Designing a minibinder against holo-ACP synthase

This site on holo-ACP synthase from a Chloroflexota bacterium posed a problem of mixed chemistry. The target's nonpolar F40, L51, L55, F73 and W90 shared the surface with acidic D33, E39, D46 and E77 and basic R54 and K87, so a binder had to cover greasy side chains without stranding charges away from water. All structures and binding outcomes described here were computed, and none was measured in a laboratory.

Target sequence: MPQPSGWGAGNTRQTKSPVTQHMDRLEVRTGIDLVRLAEFQHSLQDGGEALLRRLFHPSEVQGASVERLAGIFAAKEAAYKALSLPKGDWHVIEIRYTPDGKPSLAFGPEYDASRVVSCDLSISHHGEYVVASVVALLRA

Starting minibinder, 88 residues: GVDVSKLTMDELEERLKSPKAREMFKKLLEKYGQPEEDLDAEDAAFMLFGMTRDQPSSPYMEDMTEEQKEKFKEDANKMIEEIDKENQ

A model of the two together, with the target as the first chain:
């Protein structure tokens, strides 16, 4: 399946390690974010279409429940905390779903993802909360 | 009194259409170390909306203590009250 043009998937480049070769230094970064669903829903109501356009890509909004949007927002916040994302630019990350229904991160062309070896994401909902966790493995 | 955290984005934008209102907001931002050039009404409203609510969180508030965030909200309330008086 071809990768989208201009948008990098969270794919990583792996190096083969000969028996005696030194490995590049690797850095693990994490981010986590918790969204209270009722408060987020209230903010969406007060923010309207203008807020949706500022926080989300159209592809993320289409057909999405408030719960889905809260998960996407939490994922972007977690990614922001884990990575050096541009301040206030919620479009540098797009949350996409794989054919088996799992969420994944795509980076916009503005973000230099050349150091990203691996990046993974999990979103969970329980009760009044949605939580997202991002783990990234970066080349030093 | 006014509670800025209960205003809609449209209500904030309407208040911030005035260049004088945006100048007041610029001064408020400068007080809290967040200077911004040339904010139009939509950008100013979005910024103020995010800075006075817990969800969605605003990166402009990352460097503030909880005490500073509360003080910012109090100052924002006063700013909106002043804007409303001037629009009479």
């Amino acid at each position: 399946m071809p990768q989208p043009s201009g948008w990098g998937a969270g794919n990583t480049r792996q190096t083969k390690s000969p028996v005696t070769q030194h490995m590049d230094r690797l850095e693990v970064r994490t981010g986590i974010d918790l969204v209270r669903l009722a408060e987020f829903q209230h903010s969406l109501q007060d923010g309207g279409e203008a807020l949706l356009r500022r926080l989300f890509h159209p592809s993320e909004v289409q057909g999405a429940s408030v719960e889905r949007l809260a998960g996407i927002f939490a994922a972007k916040e977690a990614a922001y905390k884990a990575l050096s994302l541009p301040k206030g630019d919620w479009h540098v990350i797009e949350i996409r779903y794989t054919p088996d229904g799992k969420p994944s991160l795509a980076f916009g062309p503005e973000y230099d993802a050349s150091r990203v070896v691996s990046c993974d994401l999990s979103i969970s909902h329980h009760g009044e909360y949605v939580v997202a966790s991002v783990v990234a493995l970066l080349r030093a | 009194g006014v509670d800025v955290s209960k205003l809609t984005m449209d209500e904030l934008e309407e208040r911030l259409k005035s260049p004088k209102a945006r100048e007041m907001f610029k001064k408020l931002l400068e007080k809290y170390g967040q200077p911004e050039e040339d904010l139009d009404a939509e950008d100013a409203a979005f910024m103020l909306f995010g800075m006075t609510r817990d969800q969605p969180s605003s990166p402009y508030m990352e460097d503030m203590t909880e005490e500073q965030k509360e003080k910012f909200k109090e100052d924002a309330n006063k700013m909106i009250e002043e804007i409303d008086k001037e629009n009479q």

The binder met the target through T8 and M9 at the start of helix 1, through E42, D43, F46 and F49 in helix 3, and through a loop stretch from R53 to Y60. Each design was made from, and compared with, the best sequence up to that point, called the template.

Design 1 combined F49->D, R53->L and E62->R. The binder's F49 had rested against target S43, D46, G47 and L51, its R53 had formed a salt bridge with target D46, and its loop residue E62 had grazed target Y80. The design ranked far lower, and no reliable binding mode emerged. Putting a carboxylate beside target D46 while removing that residue's positive partner was a plausible cause.

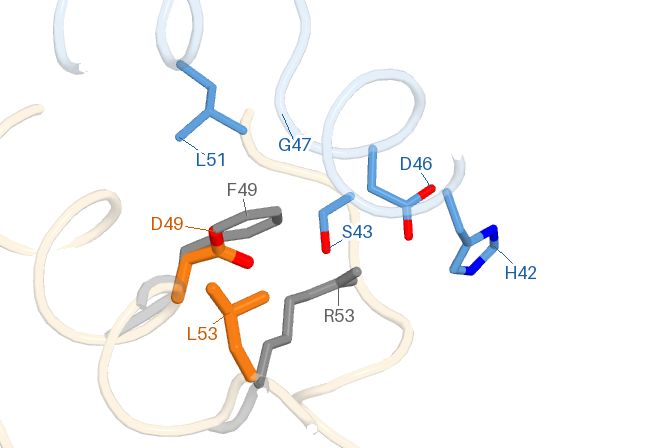
F49->D and R53->L laid onto the template's pose, with old side chains gray, new ones orange, and target residues including S43, D46 and L51 blue. The close-ups each come from a single predicted structure, whose polar contacts are dashed; the discussion ignores those that don't recur across predictions.

Design 2 carried F49->Y, Q55->F and P59->A. Binder F49 had covered target G47 and L51, Q55 had touched target V35 and E39, and P59 had leaned on target Y80 and K87. Predicted binding was far worse. The tyrosine hydrogen-bonded to the backbone of target S43 and the phenylalanine reached target F40, L55 and F73, but the alanine made little contact. The salt bridge to target D46 and a hydrogen bond to target E77 also disappeared, perhaps outweighing the gains.

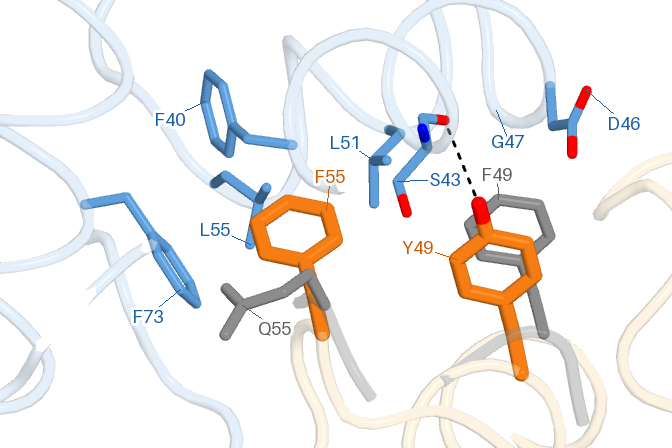
Q55->F and F49->Y with target F40, S43, D46, L51 and F73.

Design 3 changed two loop serines, S57->L and S58->Y. The first had hydrogen-bonded to target E77, while the second had no lasting partner. This design ranked higher and became the template. Binder L57 settled against target L51 and F73, and Y58 against target G88. Burying more nonpolar surface probably repaid the loss of some neighbouring loop contacts, although neither substitution could be credited alone.

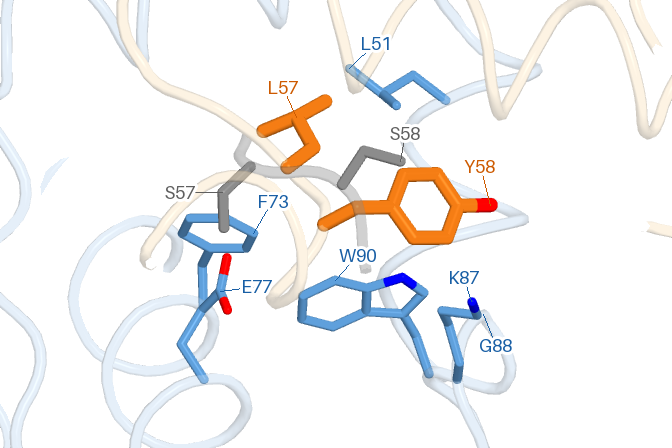
S57->L and S58->Y with target L51, F73, E77 and G88.

Design 4 introduced D54->P, Q55->H and E62->D in the loop. Binder D54 had sat near the like charge of target E39, and Q55 had touched target V35 and E39 and hydrogen-bonded to the R36 backbone. Binder E62, close to target E77, had formed a salt bridge with target K81. Together the substitutions were predicted to be harmless but no improvement, and the template stayed. Proline kept contact with E39 and histidine met target V35 and F73, while aspartate lost the salt bridge. Gains and losses may have cancelled.

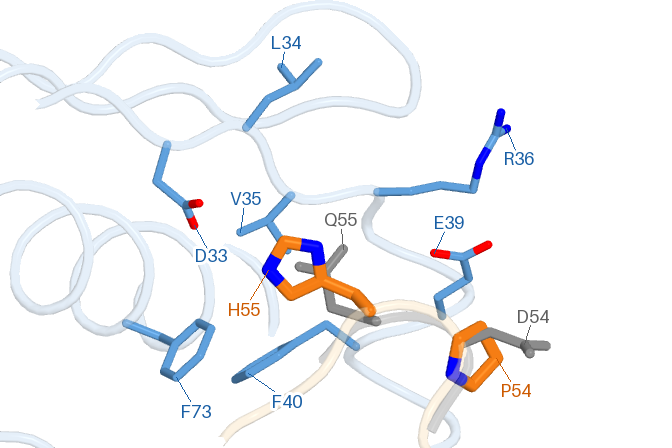
Q55->H and D54->P with target V35, R36, E39 and F73.

Design 5 paired F49->L with L57->I. The binder's phenylalanine had lain along the target from S43 to L51, and its leucine against target L51 and F73. The pair was predicted to be very harmful, leaving the binder without a dependable placement. Both replacements were hydrophobic, so shape presumably mattered at one or both positions.

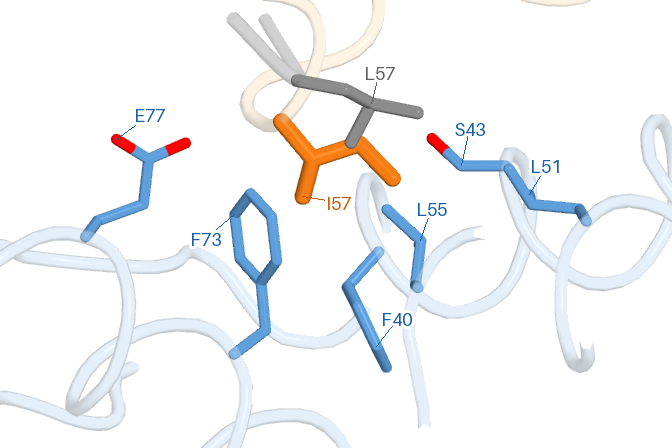
L57->I with target F40, L51, L55 and F73.

Design 6 made M9->F and Q55->H. Binder M9 had shared a backbone hydrogen bond with target D46 and touched G47, A50 and L51, while binder Q55 had lain by target V35, R36 and E39. The design ranked lower. F9 kept the backbone bond but no longer reached target L51, and H55 met target V35 and F73 without replacing the glutamine's hydrogen bond. Either loss could have contributed.

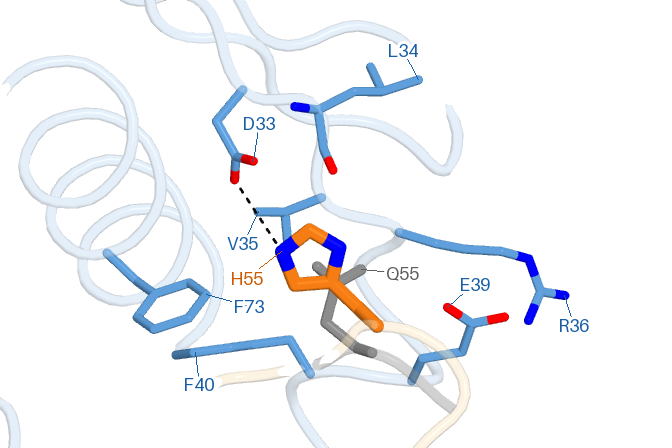
Q55->H with target V35, R36, E39 and F73.

Design 7 brought together E42->H, F49->Y and P56->K. The backbone of binder E42 had hydrogen-bonded to target R54, F49 had covered target G47 and L51, and P56 had only brushed target F73 and E77. It was predicted to bind far worse, and the complex was too uncertain to read contacts from. F49->Y, shared with design 2, was a suspect, though the other substitutions could also have been responsible.

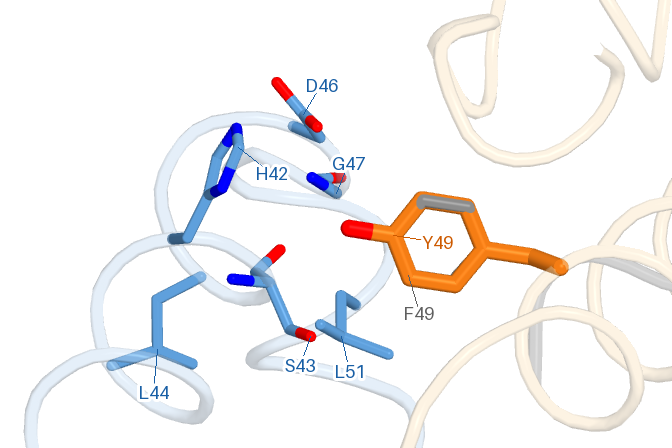
F49->Y laid onto the template's pose, with target S43, D46, G47 and L51.

Design 8 was the single substitution F46->L in helix 3, where the ring had contacted target L51, R54, L55 and W90. It ranked far lower. Leucine touched target A50 and R54 but missed L51, L55 and W90. The loss belonged to this one position, and it suggested that the reach and flat face of phenylalanine were needed to span the nonpolar patch.

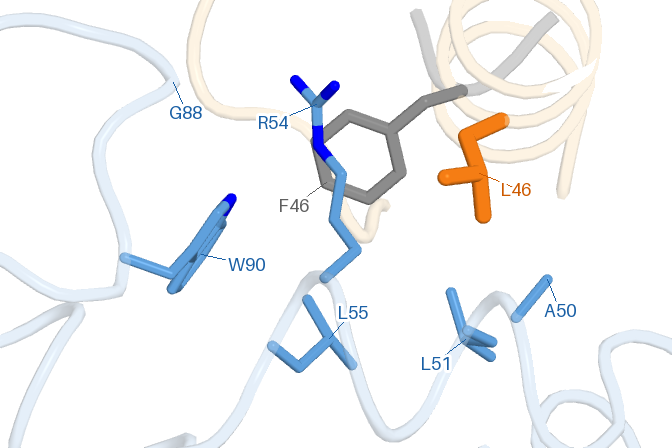
F46->L with target A50, L51, R54, L55 and W90.

Design 9 replaced two acids, with E42->I and E62->A. Binder E42 had made its backbone hydrogen bond to target R54, and E62 its salt bridge to target K81. The change was predicted to be very harmful. Both new side chains were left at the fringe of the interface. Removing negative charge near these basic target residues was a likely cost, though the share of each was unknown.

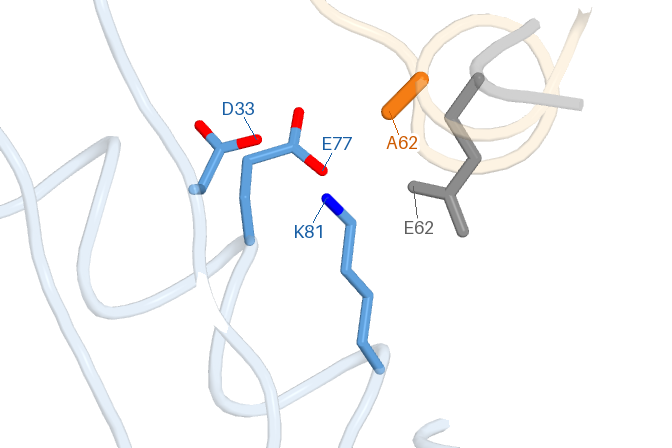
E62->A with target D33, E77 and K81.

Design 10 combined F46->H, Y58->L and Y60->A. Binder F46 had covered the target patch around L55 and W90, while Y58 and Y60 had rested on target G88 and K87, respectively. The design ranked far lower and had no well-defined position on the target. A polar histidine probably suited that patch poorly, and trimming both tyrosines may have added to the damage.

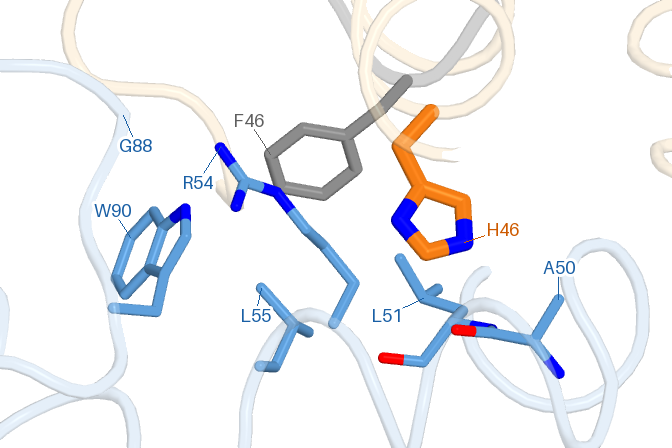
F46->H with target L51, R54, L55 and W90.

Design 11 carried F49->Y and L57->F. Both old residues had touched target L51, with F49 also against target S43, D46 and G47, and L57 against target F73. Predicted binding was far worse. Yet the tyrosine hydrogen-bonded to the target backbone at S43 and G47, and the new phenylalanine extended to target L55 and W90, so the contacts did not explain the result. Burying a hydroxyl at position 49 may have cost more than its bonds returned.

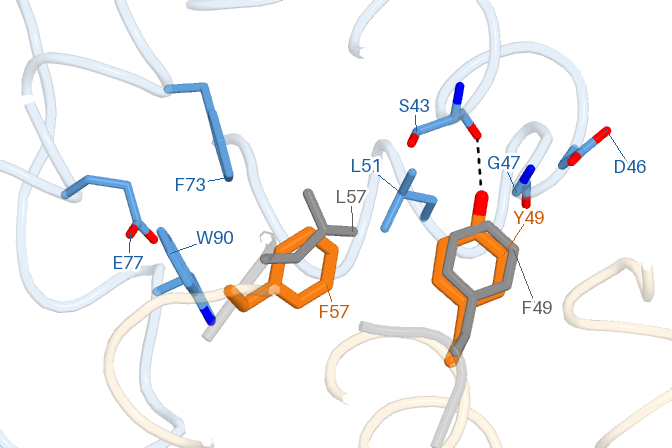
F49->Y and L57->F with target S43, G47, L51, F73 and W90.

Design 12 combined M9->F, D54->P and Q55->H. Binder M9 had lain against target G47, A50 and L51, D54 beside the like-charged target E39, and Q55 by target V35, R36 and E39. It was predicted to bind better and became the template. H55 now hydrogen-bonded to target D33 and the L34 backbone, binder E42 formed a salt bridge with target R54, and binder Y60 reached target W90. Only D54->P separated this from design 6, so proline was helpful in this background. It probably relieved repulsion from E39 and stiffened the loop in a shape that positioned the histidine.

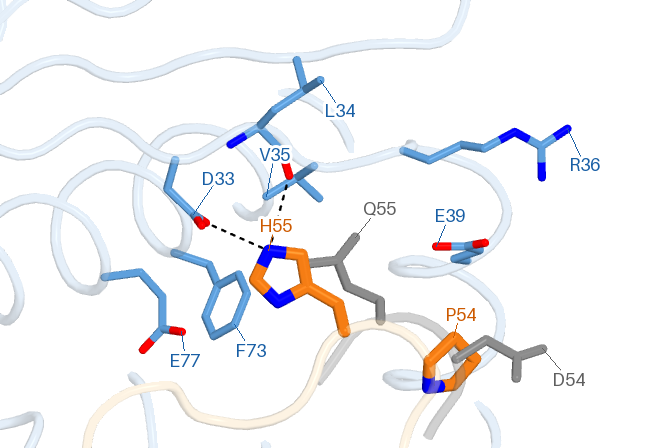
Q55->H and D54->P with target D33, L34, V35 and E39.

Design 13 made P56->F and L57->I. Binder P56 had skimmed target E77, and L57 had rested on target F73 and W90. The design ranked lower. F56 took up contact with target L55 and F73, while I57 lay against the charged target E77. Binder H55 lost its hydrogen bonds to target D33 and L34, suggesting that the loop had rearranged at the expense of its polar contacts.

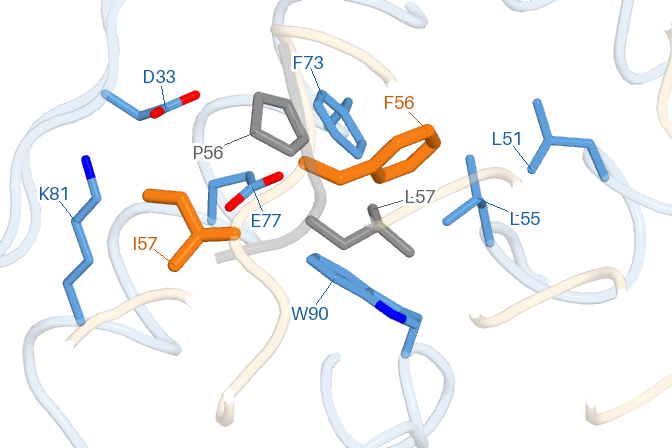
L57->I and P56->F with target D33, L55, F73, E77 and W90.

Design 14 changed helix 3 with F46->M and F49->A. The two rings had shared target L51, with F46 extending to target R54, L55 and W90, and F49 to target S43, D46 and G47. The substitutions were predicted to be very harmful, and no trustworthy complex formed in the model. A flexible methionine and a small alanine presumably could not replace that broad aromatic surface.

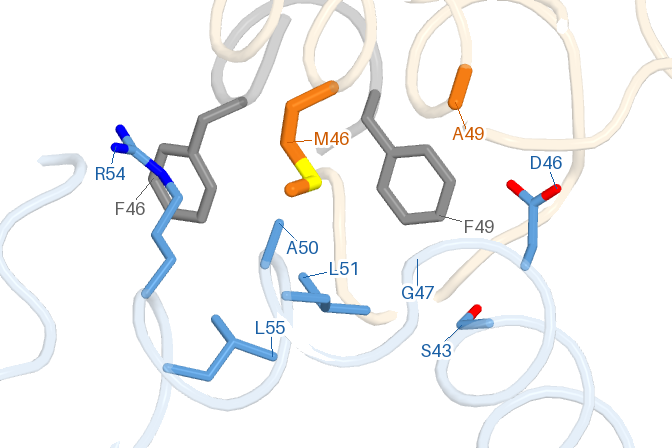
F46->M and F49->A with target D46, G47, L51, R54 and L55.

Design 15 contained only E62->D, at a loop position that in this template made glancing contact with target K87. It was predicted to bind worse. The shorter side chain put its carboxylate near target E77, and binder Y58 lost its backbone hydrogen bond to that residue as the loop contacts shifted. Charge repulsion was a reasonable explanation, and the same substitution may have held back design 4.

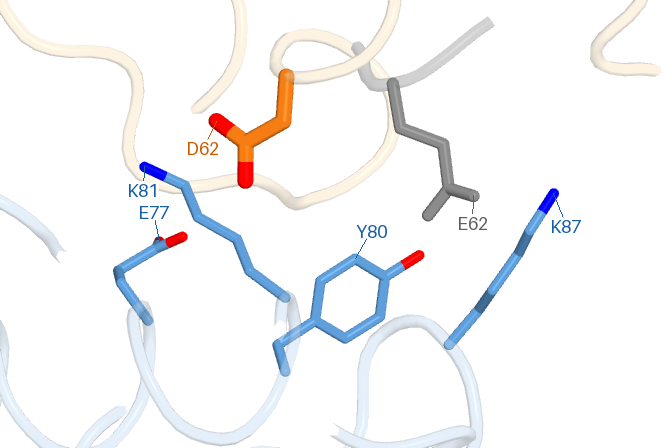
E62->D with target E77, Y80, K81 and K87.

Design 16 introduced F9->Q, D43->E and F46->L. Binder F9 had covered target G47 and A50, D43 had formed a salt bridge with target R54, and F46 had spanned target L51, L55 and W90. It ranked far lower, with its placement unresolved. Given design 8, F46->L could have been sufficient, so little could be concluded about the other two.

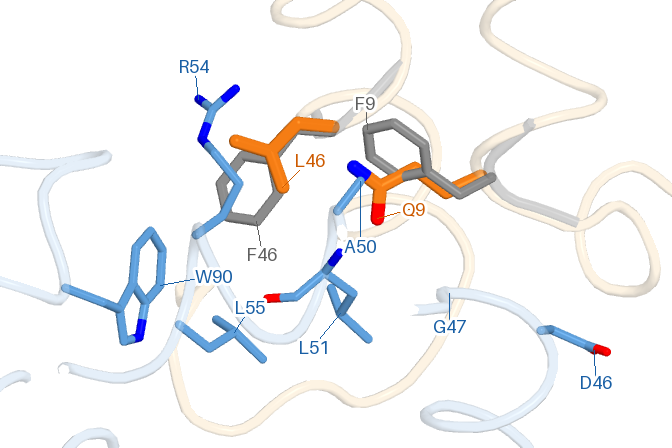
F46->L and F9->Q laid onto the template's pose, with target G47, A50, L51, L55 and W90.

Design 17 made Y58->K alone. The tyrosine had touched target Y80 and K81 and hydrogen-bonded through its backbone to target E77. The substitution was predicted to be harmless, ranking about level, and was not kept. Lysine preserved the backbone bond and gained a salt bridge to target D33, but sat near the like charge of K81. The new attraction may have balanced that repulsion and the loss of the ring.

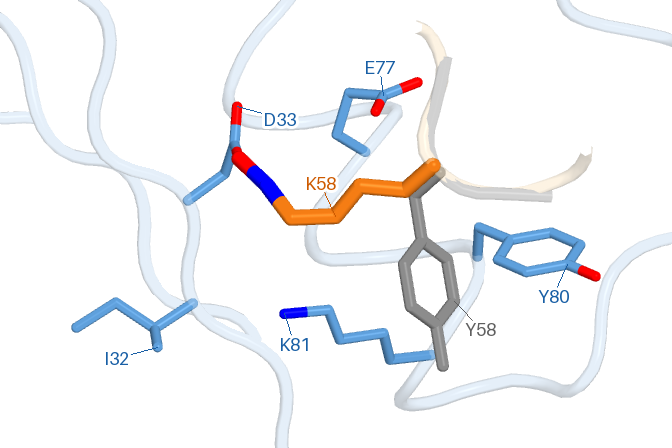
Y58->K with target D33, E77, Y80 and K81.

Design 18 paired L16->M with P59->F. Binder L16, in helix 1, had no persistent contact with the target, whereas P59 had nestled against target Y80, K87 and W90, with a backbone hydrogen bond to K87. The design ranked lower. Phenylalanine added contact with target G88, but the hydrogen bond went, as did the contact of binder Y60 with target W90. Losing proline's constraint seemed the likelier cause, although L16->M could have acted through the fold.

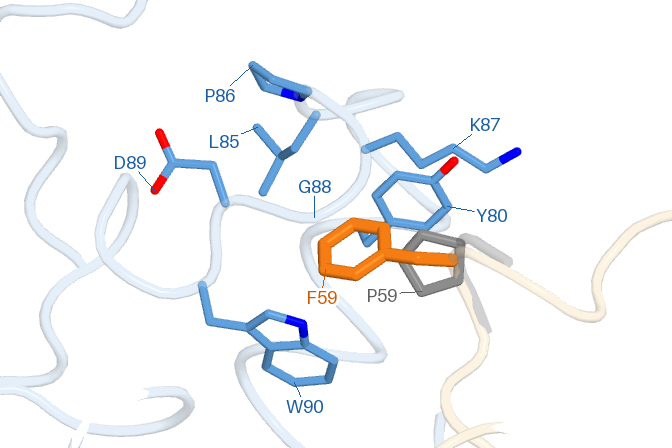
P59->F with target Y80, K87, G88 and W90.

Design 19 made M61->P at a loop position with no regular partner on the target. It was predicted to be helpful and was kept. The proline itself only grazed target K87, but binder R53 gained a hydrogen bond to target S43, and the side chain of binder L57 exchanged contact with target W90 for F40. The benefit was probably indirect, arising from a more restricted loop backbone.

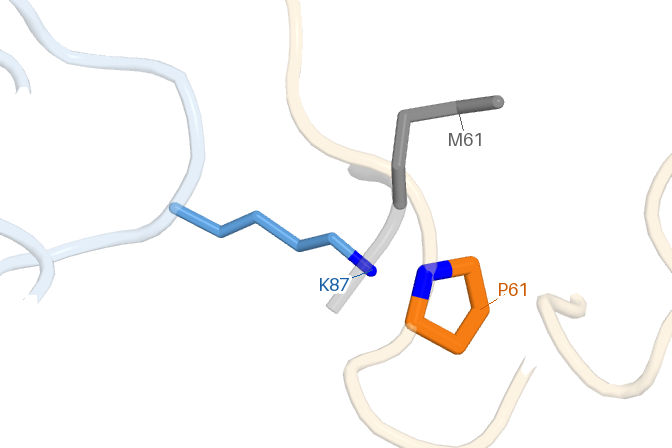
M61->P with target K87.

Design 19 was the best overall. Carrying M9->F, D54->P, Q55->H, S57->L, S58->Y and M61->P, it ranked far higher than the starting binder, and its interface was predicted with confidence.

Final sequence: GVDVSKLTFDELEERLKSPKAREMFKKLLEKYGQPEEDLDAEDAAFMLFGMTRPHPLYPYPEDMTEEQKEKFKEDANKMIEEIDKENQ

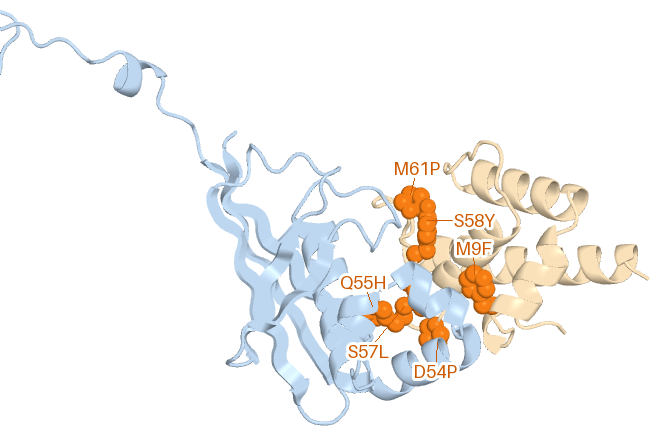
The whole final complex, with the target pale blue, the binder pale orange, and side chains that differ from the start as orange spheres.

Against this target, the predictions favored phenylalanines at binder positions 46 and 49, the first over target L51, L55 and W90 and the second against target D46, G47 and L51. Every design that altered either ranked far lower, although only position 46 was tested alone. Around them, the favored design matched charges, with binder E42 and D43 facing target R54 and binder R53 facing target D46, which also hydrogen-bonded to the backbone of binder F9.

In the binder's loop, the predictions favored leucine at 57 against target F40, L51, L55 and F73, histidine at 55 for target D33 and L34 when preceded by proline at 54, and further prolines at 59 and 61. Position 58 accepted tyrosine or lysine. They argued against smaller or more polar replacements for the helix 3 rings, aspartates close to target E39 or E77, and bulkier loop residues that gained surface at the cost of existing hydrogen bonds.